# Mutating a minibinder against a TrmH family RNA methyltransferase

The target was a bacterial RNA methyltransferase of the TrmH family.

Target sequence: MLVLAPLRSNVNLSRIVRLCGCAGIPELIHCGQGKVDREIARDAADYVQVVQRRSLLPVLKQLRQDGFRMAGLEQTTGSQCLYDYSFAPKTALVIGAEREGLSQDELNALDDVIEIPVYGQPYSFNVATATTMAVYEYCRQYPNG

The binder was a 65-residue miniprotein with two helices.

Starting sequence: MTQAEINAYYRDAIQAIAYEENLLENELKENGDKLSEGEKRRIRRRIDELADLLLDVLAEWRRLQ

In silico complex, binder last:
Amino acid sequence: MLVLAPLRSNVNLSRIVRLCGCAGIPELIHCGQGKVDREIARDAADYVQVVQRRSLLPVLKQLRQDGFRMAGLEQTTGSQCLYDYSFAPKTALVIGAEREGLSQDELNALDDVIEIPVYGQPYSFNVATATTMAVYEYCRQYPNG
Amino acid sequence: MTQAEINAYYRDAIQAIAYEENLLENELKENGDKLSEGEKRRIRRRIDELADLLLDVLAEWRRLQ
């Protein structure tokens, strides 16, 4: 399950929709407003469902009740390297906003926090790029899924 | 190649692709007002190419597991 905090960029949202199509993810949750650009999302715009919700925290509470392990993508003290992290089979991957990331209350609601190593400047990846790398690391750990 | 060698190769490849894409994204963000519309269009096209390449390389890596 893929869950997005409010993204400011329709480009980033559309790239993540494209990712969902490629990875076989039929829907994602976006806790904001946004328009999918078909030129960017390609065919995935027709069949990947973007489920809109008002805010992230109630979504995380519901996913916990549904038995998901919640892993956030954020560079924090205590975060784990993506390539050393073992995904639970039932994982909700939680993506923060482009500039603000995840709030402290949102981080406190997660089970795990994952970071992607950056080997130079700038010090962090674009949110759509980071999401792509994290989703495919899950897929690599579950190649038949 | 061993599985460990395959994984190291692909990790390096995806990190390099993502890094180049990120440099171009930051060029638009930091210097976009100094670039012509033609230059910005070329950078955006390269970013799109790298995003496609990243997906292809990741899918290939998944198949080699």

The site on the target comprised a helical stretch from R15 to A23, another from T129 to R140, and the loop from V118 to N126, along with R42, Y83 and P143. All structures and changes in binding were computed, not measured. Each candidate carried one mutation and was compared with the baseline, the best design up to that point, which changed only when a candidate outranked it.

## I14W

In the binder's first helix, I14 rested against target Y83. Predicted affinity went down with tryptophan there. W14 could not be placed reliably, so the contacts offered no explanation, although the indole may simply have been too large.

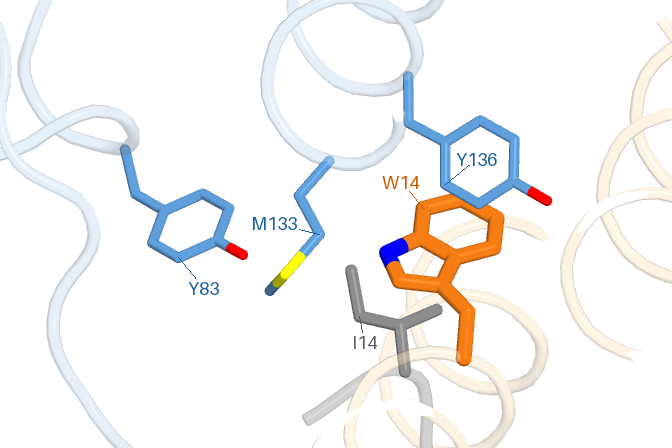
I14W with target Y83, M133 and Y136, showing the old side chain in gray, the new one in orange and target residues in blue. Only one of the repeated predictions is pictured each time, with dashes for its possible hydrogen bonds; a bond that most other predictions lack is treated as absent in the text.

## L58N

L58, in the binder's second helix, lay against target T132 and Y136. The L58N candidate was predicted to keep roughly the affinity of the baseline. Asparagine retained only Y136, but contacts appeared elsewhere, including binder I14 with target M133 and binder L54 with target T129, and these may have compensated.

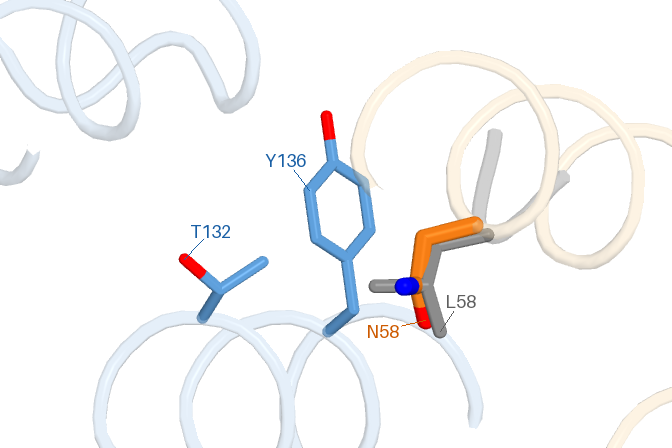
L58N beside target T132 and Y136.

## D52E

D52, in the second helix, formed a salt bridge with target R18. Modelled binding after D52E was far better than that of the baseline, and this candidate became the new baseline.

Glutamate bridged both R18 and R42 of the target, probably because its extra methylene gave the carboxylate more reach. The binder also settled differently: its E21 and E25 lost their salt bridges to target R15, while its N7 met target Y136 and R140, and its R11 met Y136. These contacts near the binder's N-terminus may have contributed to the gain.

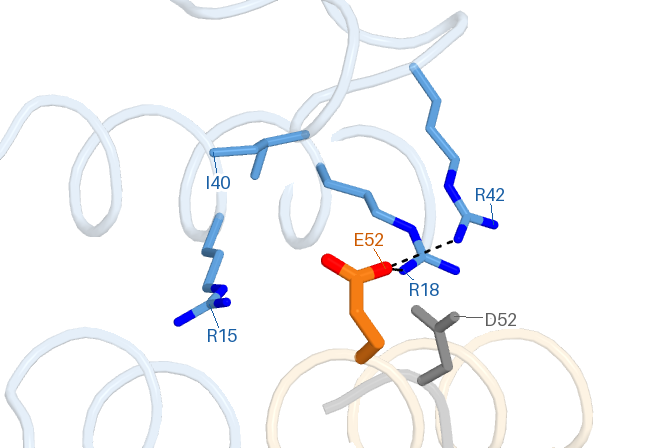
D52E among target R15, R18, I40 and R42.

## D56L

One turn further along, binder D56 paired with target R18 and R42. D56L was expected to leave the binder less able to bind. Leucine found no lasting partner, and binder E52 lost its bridge to R42, suggesting that these arginines were better served by charge than by hydrocarbon.

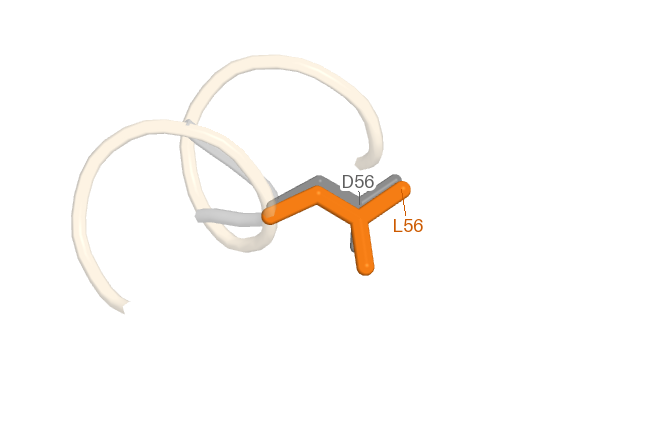
D56L, with the old binder superposed on the new pose and no target residue near enough to draw.

## Y19I

Y19, in the first helix, hydrogen-bonded to the backbone of target P117 and leaned on Y119 and F125 in the same loop. Set against the baseline, Y19I was inferior in predicted binding. Isoleucine only grazed target G120 and F125, and the binder moved. A short, branched side chain presumably could replace neither the ring's reach nor its hydroxyl.

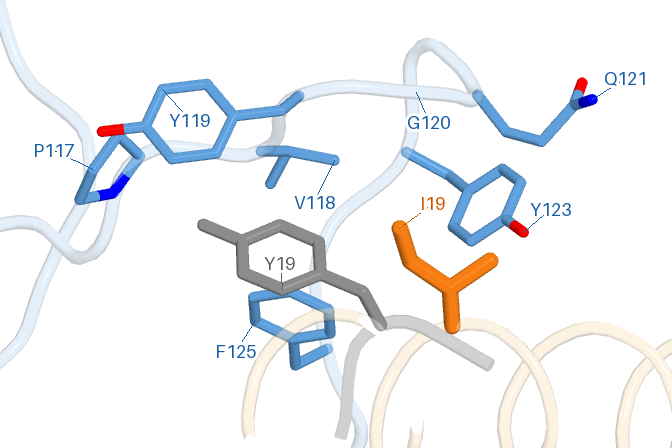
Y19I against the target loop, including P117, Y119, G120 and F125.

## L58H

In the D52E baseline, binder L58 touched only target Y136. Predicted affinity fell sharply with L58H. Histidine reached target M133 as well as Y136, but the binder repositioned and its N7 and R11 let go of Y136. Since asparagine had been tolerated in the starting design, polarity alone seemed an insufficient reason; the polar ring may have fitted awkwardly.

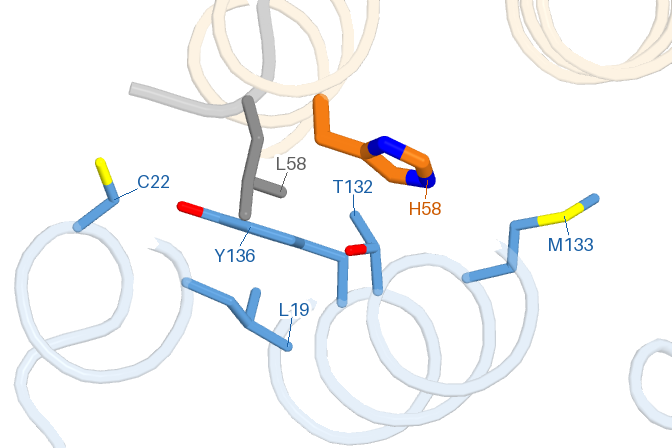
L58H with target L19, C22, T132, M133 and Y136.

## A59L

Binder A59 sat against target C22. A59L was predicted to lose a great deal of affinity. Leucine kept C22 and added target Y136, while binder N7 and R11 lost their contacts with that tyrosine. The added bulk probably intruded on an arrangement that served the first helix.

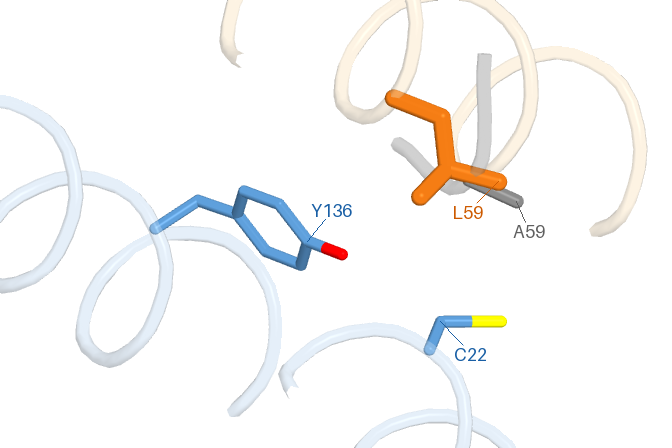
A59L next to target C22 and Y136.

## A51D

A51, in the second helix, made contact with target R15. Computed binding after A51D was worse than that of the baseline. Aspartate did form salt bridges with target R15 and R18, but the binder shifted, giving up the contacts of N7 and R11 with target Y136. The new ion pairs apparently did not repay that rearrangement.

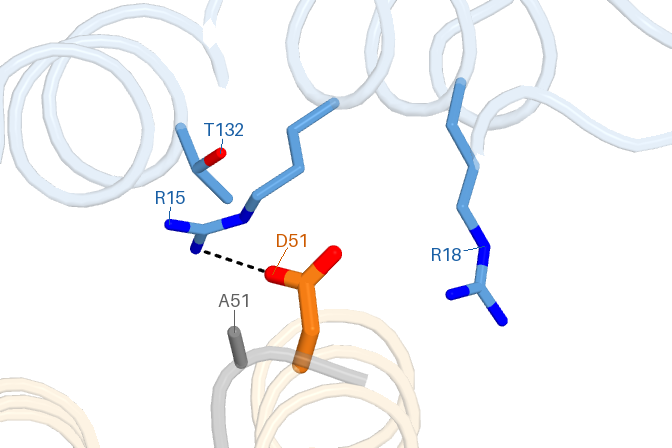
A51D with target R15, R18 and T132.

## D56F

This mutation put an aromatic ring in place of binder D56, the partner of target R18 and R42. D56F was predicted to leave the binder less able to hold the target. Although aromatic rings can stack on arginine, F56 made no persistent contact. As with leucine, the missing carboxylate was the likely cost.

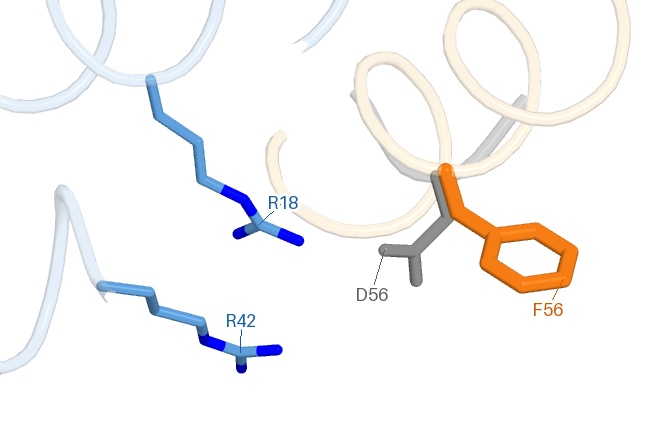
D56F near target R18 and R42.

## R62L

Near the end of the second helix, R62 hydrogen-bonded to the target backbone at A23 and P143. Compared with the baseline, R62L was essentially indistinguishable in modelled binding, and it was not carried forward. Leucine lay against target C22 and C139, so nonpolar packing seemed to make up for the lost hydrogen bonds.

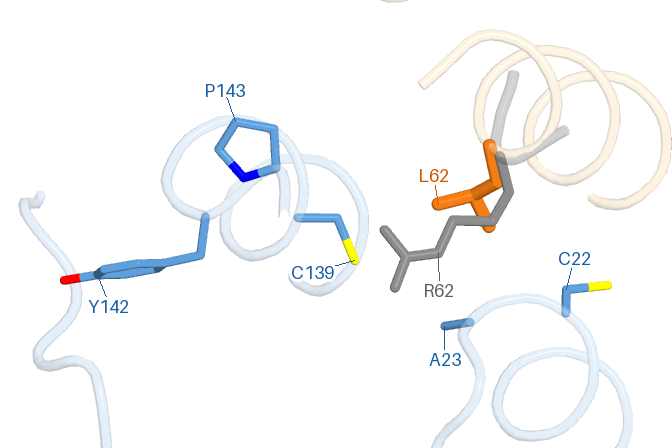
R62L among target C22, A23, C139, Y142 and P143.

## R11M

Binder R11 ran alongside target Y83 and Y136 and formed a salt bridge with target E137. Predicted affinity dropped steeply with R11M. Methionine kept only Y83, the binder moved, and its N7 and I14 also lost Y136. A long aliphatic chain was seemingly not enough without the positive charge that paired with E137.

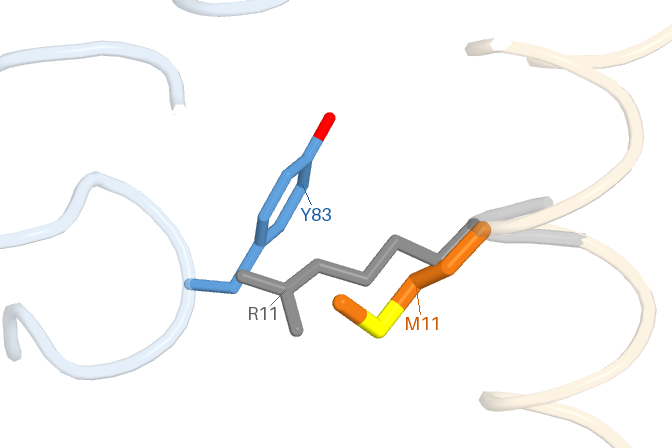
R11M beside target Y83, with the old binder superposed on the new pose.

## L55E

Binder L55 nestled against R15, R18 and L19 of the target. L55E was expected to suffer a large loss of affinity. Glutamate merely brushed target C22 and Y136 in an altered pose. Despite the nearby arginines, this position probably needed a hydrophobic side chain to cover their aliphatic stems and L19, where burying a charge would be costly.

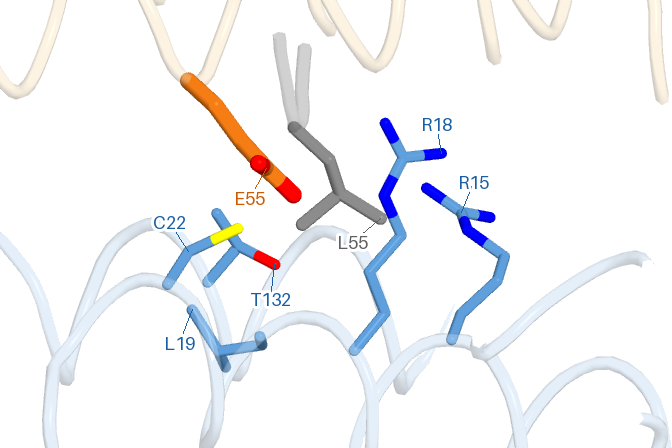
L55E with target R15, R18, L19, C22 and T132.

## A18Y

A18, in the first helix, tucked its methyl group against target F125 and M133. Predicted binding after A18Y was far worse than that of the baseline. No dependable placement emerged for the tyrosine, leaving no contacts to interpret, but crowding where the helix approached the target closely was a plausible cause.

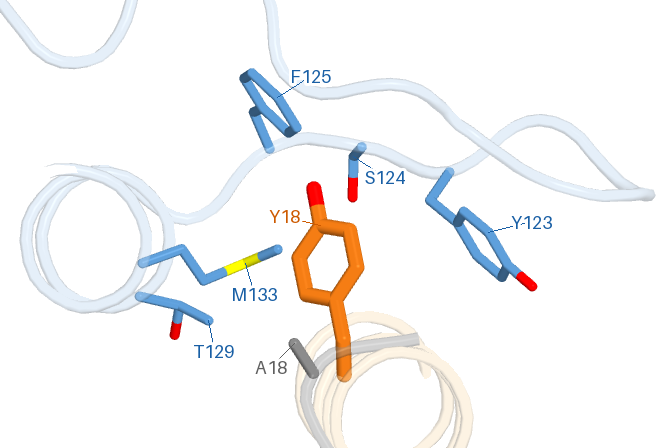
A18Y with target Y123, S124, F125, T129 and M133.

## R62D

This mutation reversed the charge of binder R62, the hydrogen-bond donor to the backbone of target A23 and P143. R62D was predicted to leave the binder far less able to bind. Aspartate touched only target Y136, and the binder was displaced. Because leucine had been tolerated, the likely trouble was a short, charged side chain that could neither donate to backbone carbonyls nor supply much nonpolar surface.

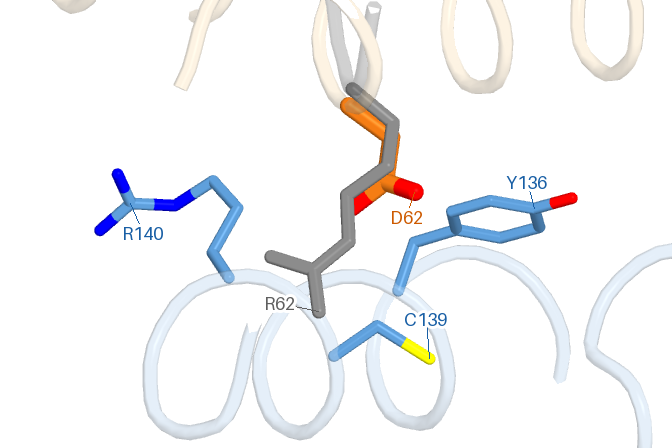
R62D with target Y136, C139 and R140, the old binder overlaid on the new pose.

## Y19F

Y19F removed the hydroxyl from binder Y19, which bonded to the backbone of target P117 and contacted Y119 and F125. Against the baseline, its computed binding was inferior. Phenylalanine lay against target G120 instead, and the binder changed position. Taken with Y19I, this suggested that the hydrogen bond helped seat the ring on the loop.

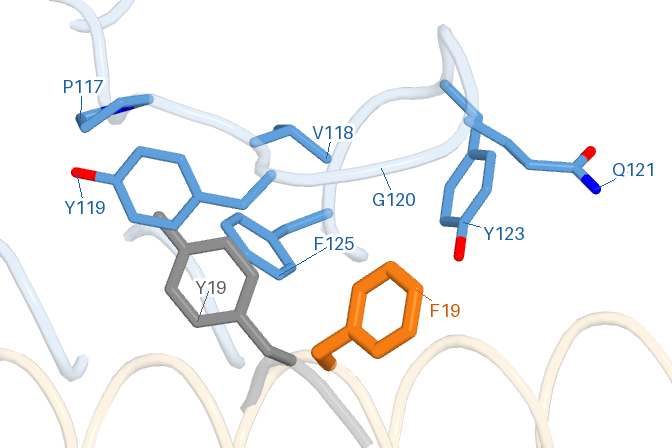
Y19F beside target loop residues including P117, Y119, G120 and F125.

## N7D

Binder N7 made a backbone hydrogen bond with target Y136 and touched target R140. Predicted affinity went far down with N7D. Aspartate gained a salt bridge to R140, but the hydrogen bond disappeared, and binder R11 lost both Y136 and E137 of the target. The amide's ability to donate a hydrogen bond probably helped organize this whole end of the interface.

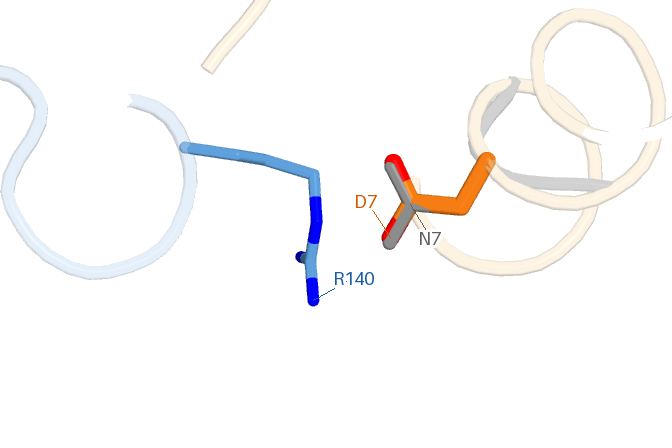
N7D beside target R140, with the old binder overlaid on the new pose.

## L54A

L54, in the second helix, covered target T129 and T132. The L54A candidate was predicted to lose affinity. Alanine scarcely reached T132, presumably leaving a gap that a new salt bridge between binder E52 and target R15 could not offset.

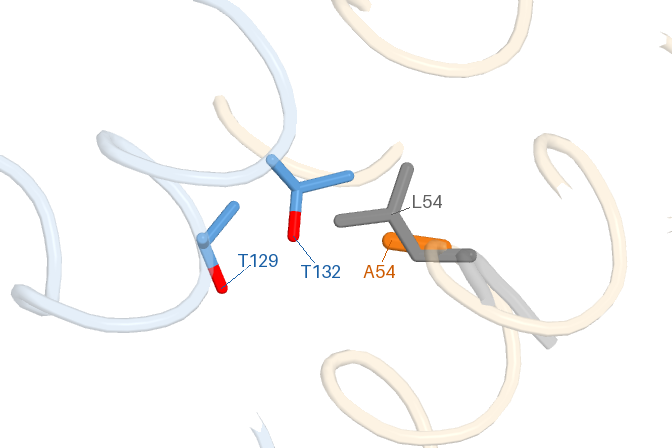
L54A facing target T129 and T132.

## L58F

Here phenylalanine replaced binder L58, whose only partner was target Y136. Modelled binding after L58F was better than that of the baseline, so the mutation joined D52E in a new baseline.

The ring contacted L19, C22 and A23 on one target helix and T132, V135 and Y136 on the other. It likely filled a largely nonpolar pocket that leucine and asparagine left partly empty and that suited histidine's polar ring poorly. Binder N22 also rearranged, exchanging its hydrogen bond to the backbone of target S124 for bonds to Q121 and the Y123 backbone.

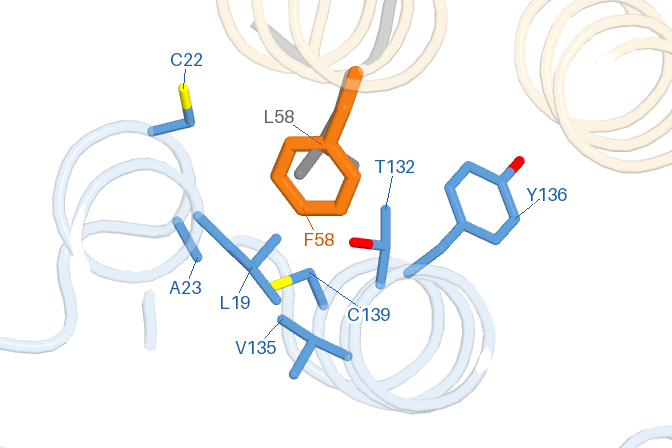
L58F among target L19, C22, A23, T132, V135, Y136 and C139.

## N22M

In that baseline, binder N22 hydrogen-bonded to target Q121 and the Y123 backbone, and also touched F125. Set beside the baseline, N22M was about equal in predicted binding and was not retained. Methionine spread across target V118, Y123, S124 and F125, apparently trading hydrogen bonds for packing of similar worth.

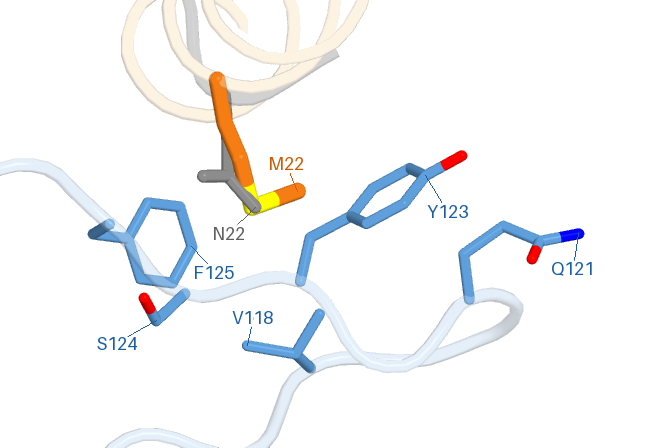
N22M with target V118, Q121, Y123, S124 and F125.

## The final design

The best design overall was D52E/L58F, which was predicted to bind far better than the starting design and had a confidently modelled interface.

Final sequence: MTQAEINAYYRDAIQAIAYEENLLENELKENGDKLSEGEKRRIRRRIDELAELLLDVFAEWRRLQ

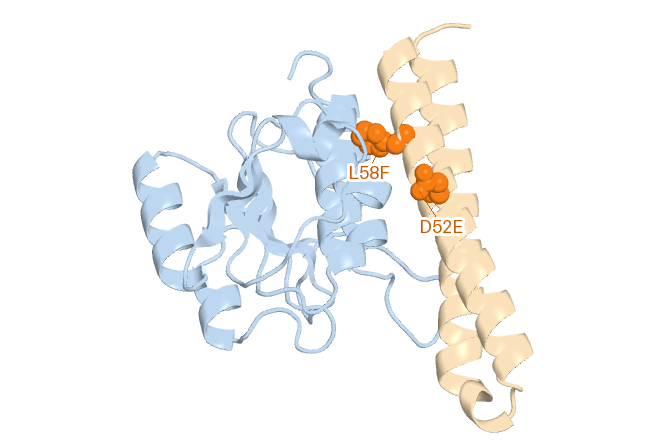
The whole final complex, with the target in pale blue, the binder in pale orange, and the side chains of binder E52 and F58 as orange spheres.

## What this target wanted from a binder

On the binder's second helix, the predictions favored a hydrophobic center with acids beside it. F58 spanned the two target helices, supported by L54, L55 and a small A59, while E52 and D56 met the target's patch of R18 and R42. On the first helix, they favored an amide at position 7 and arginine at 11 for target Y136, E137 and R140, isoleucine over tryptophan at 14, alanine at 18, and tyrosine with its hydroxyl at 19. Binder positions 22 and 62 accepted either hydrogen bonding or nonpolar packing.

The predictions disfavored extra bulk at binder positions 14, 18 and 59, a trimmed side chain at 54, histidine at 58 and hydrophobic residues at 56. They also disfavored acids at 7, 51, 55 and 62, even though the site was rich in arginine and some of those acids formed salt bridges. Many lower-ranked candidates lost the contacts of binder N7 and R11 with target Y136, often through a distant mutation, so the favored changes were those that improved the local fit while keeping both helices engaged.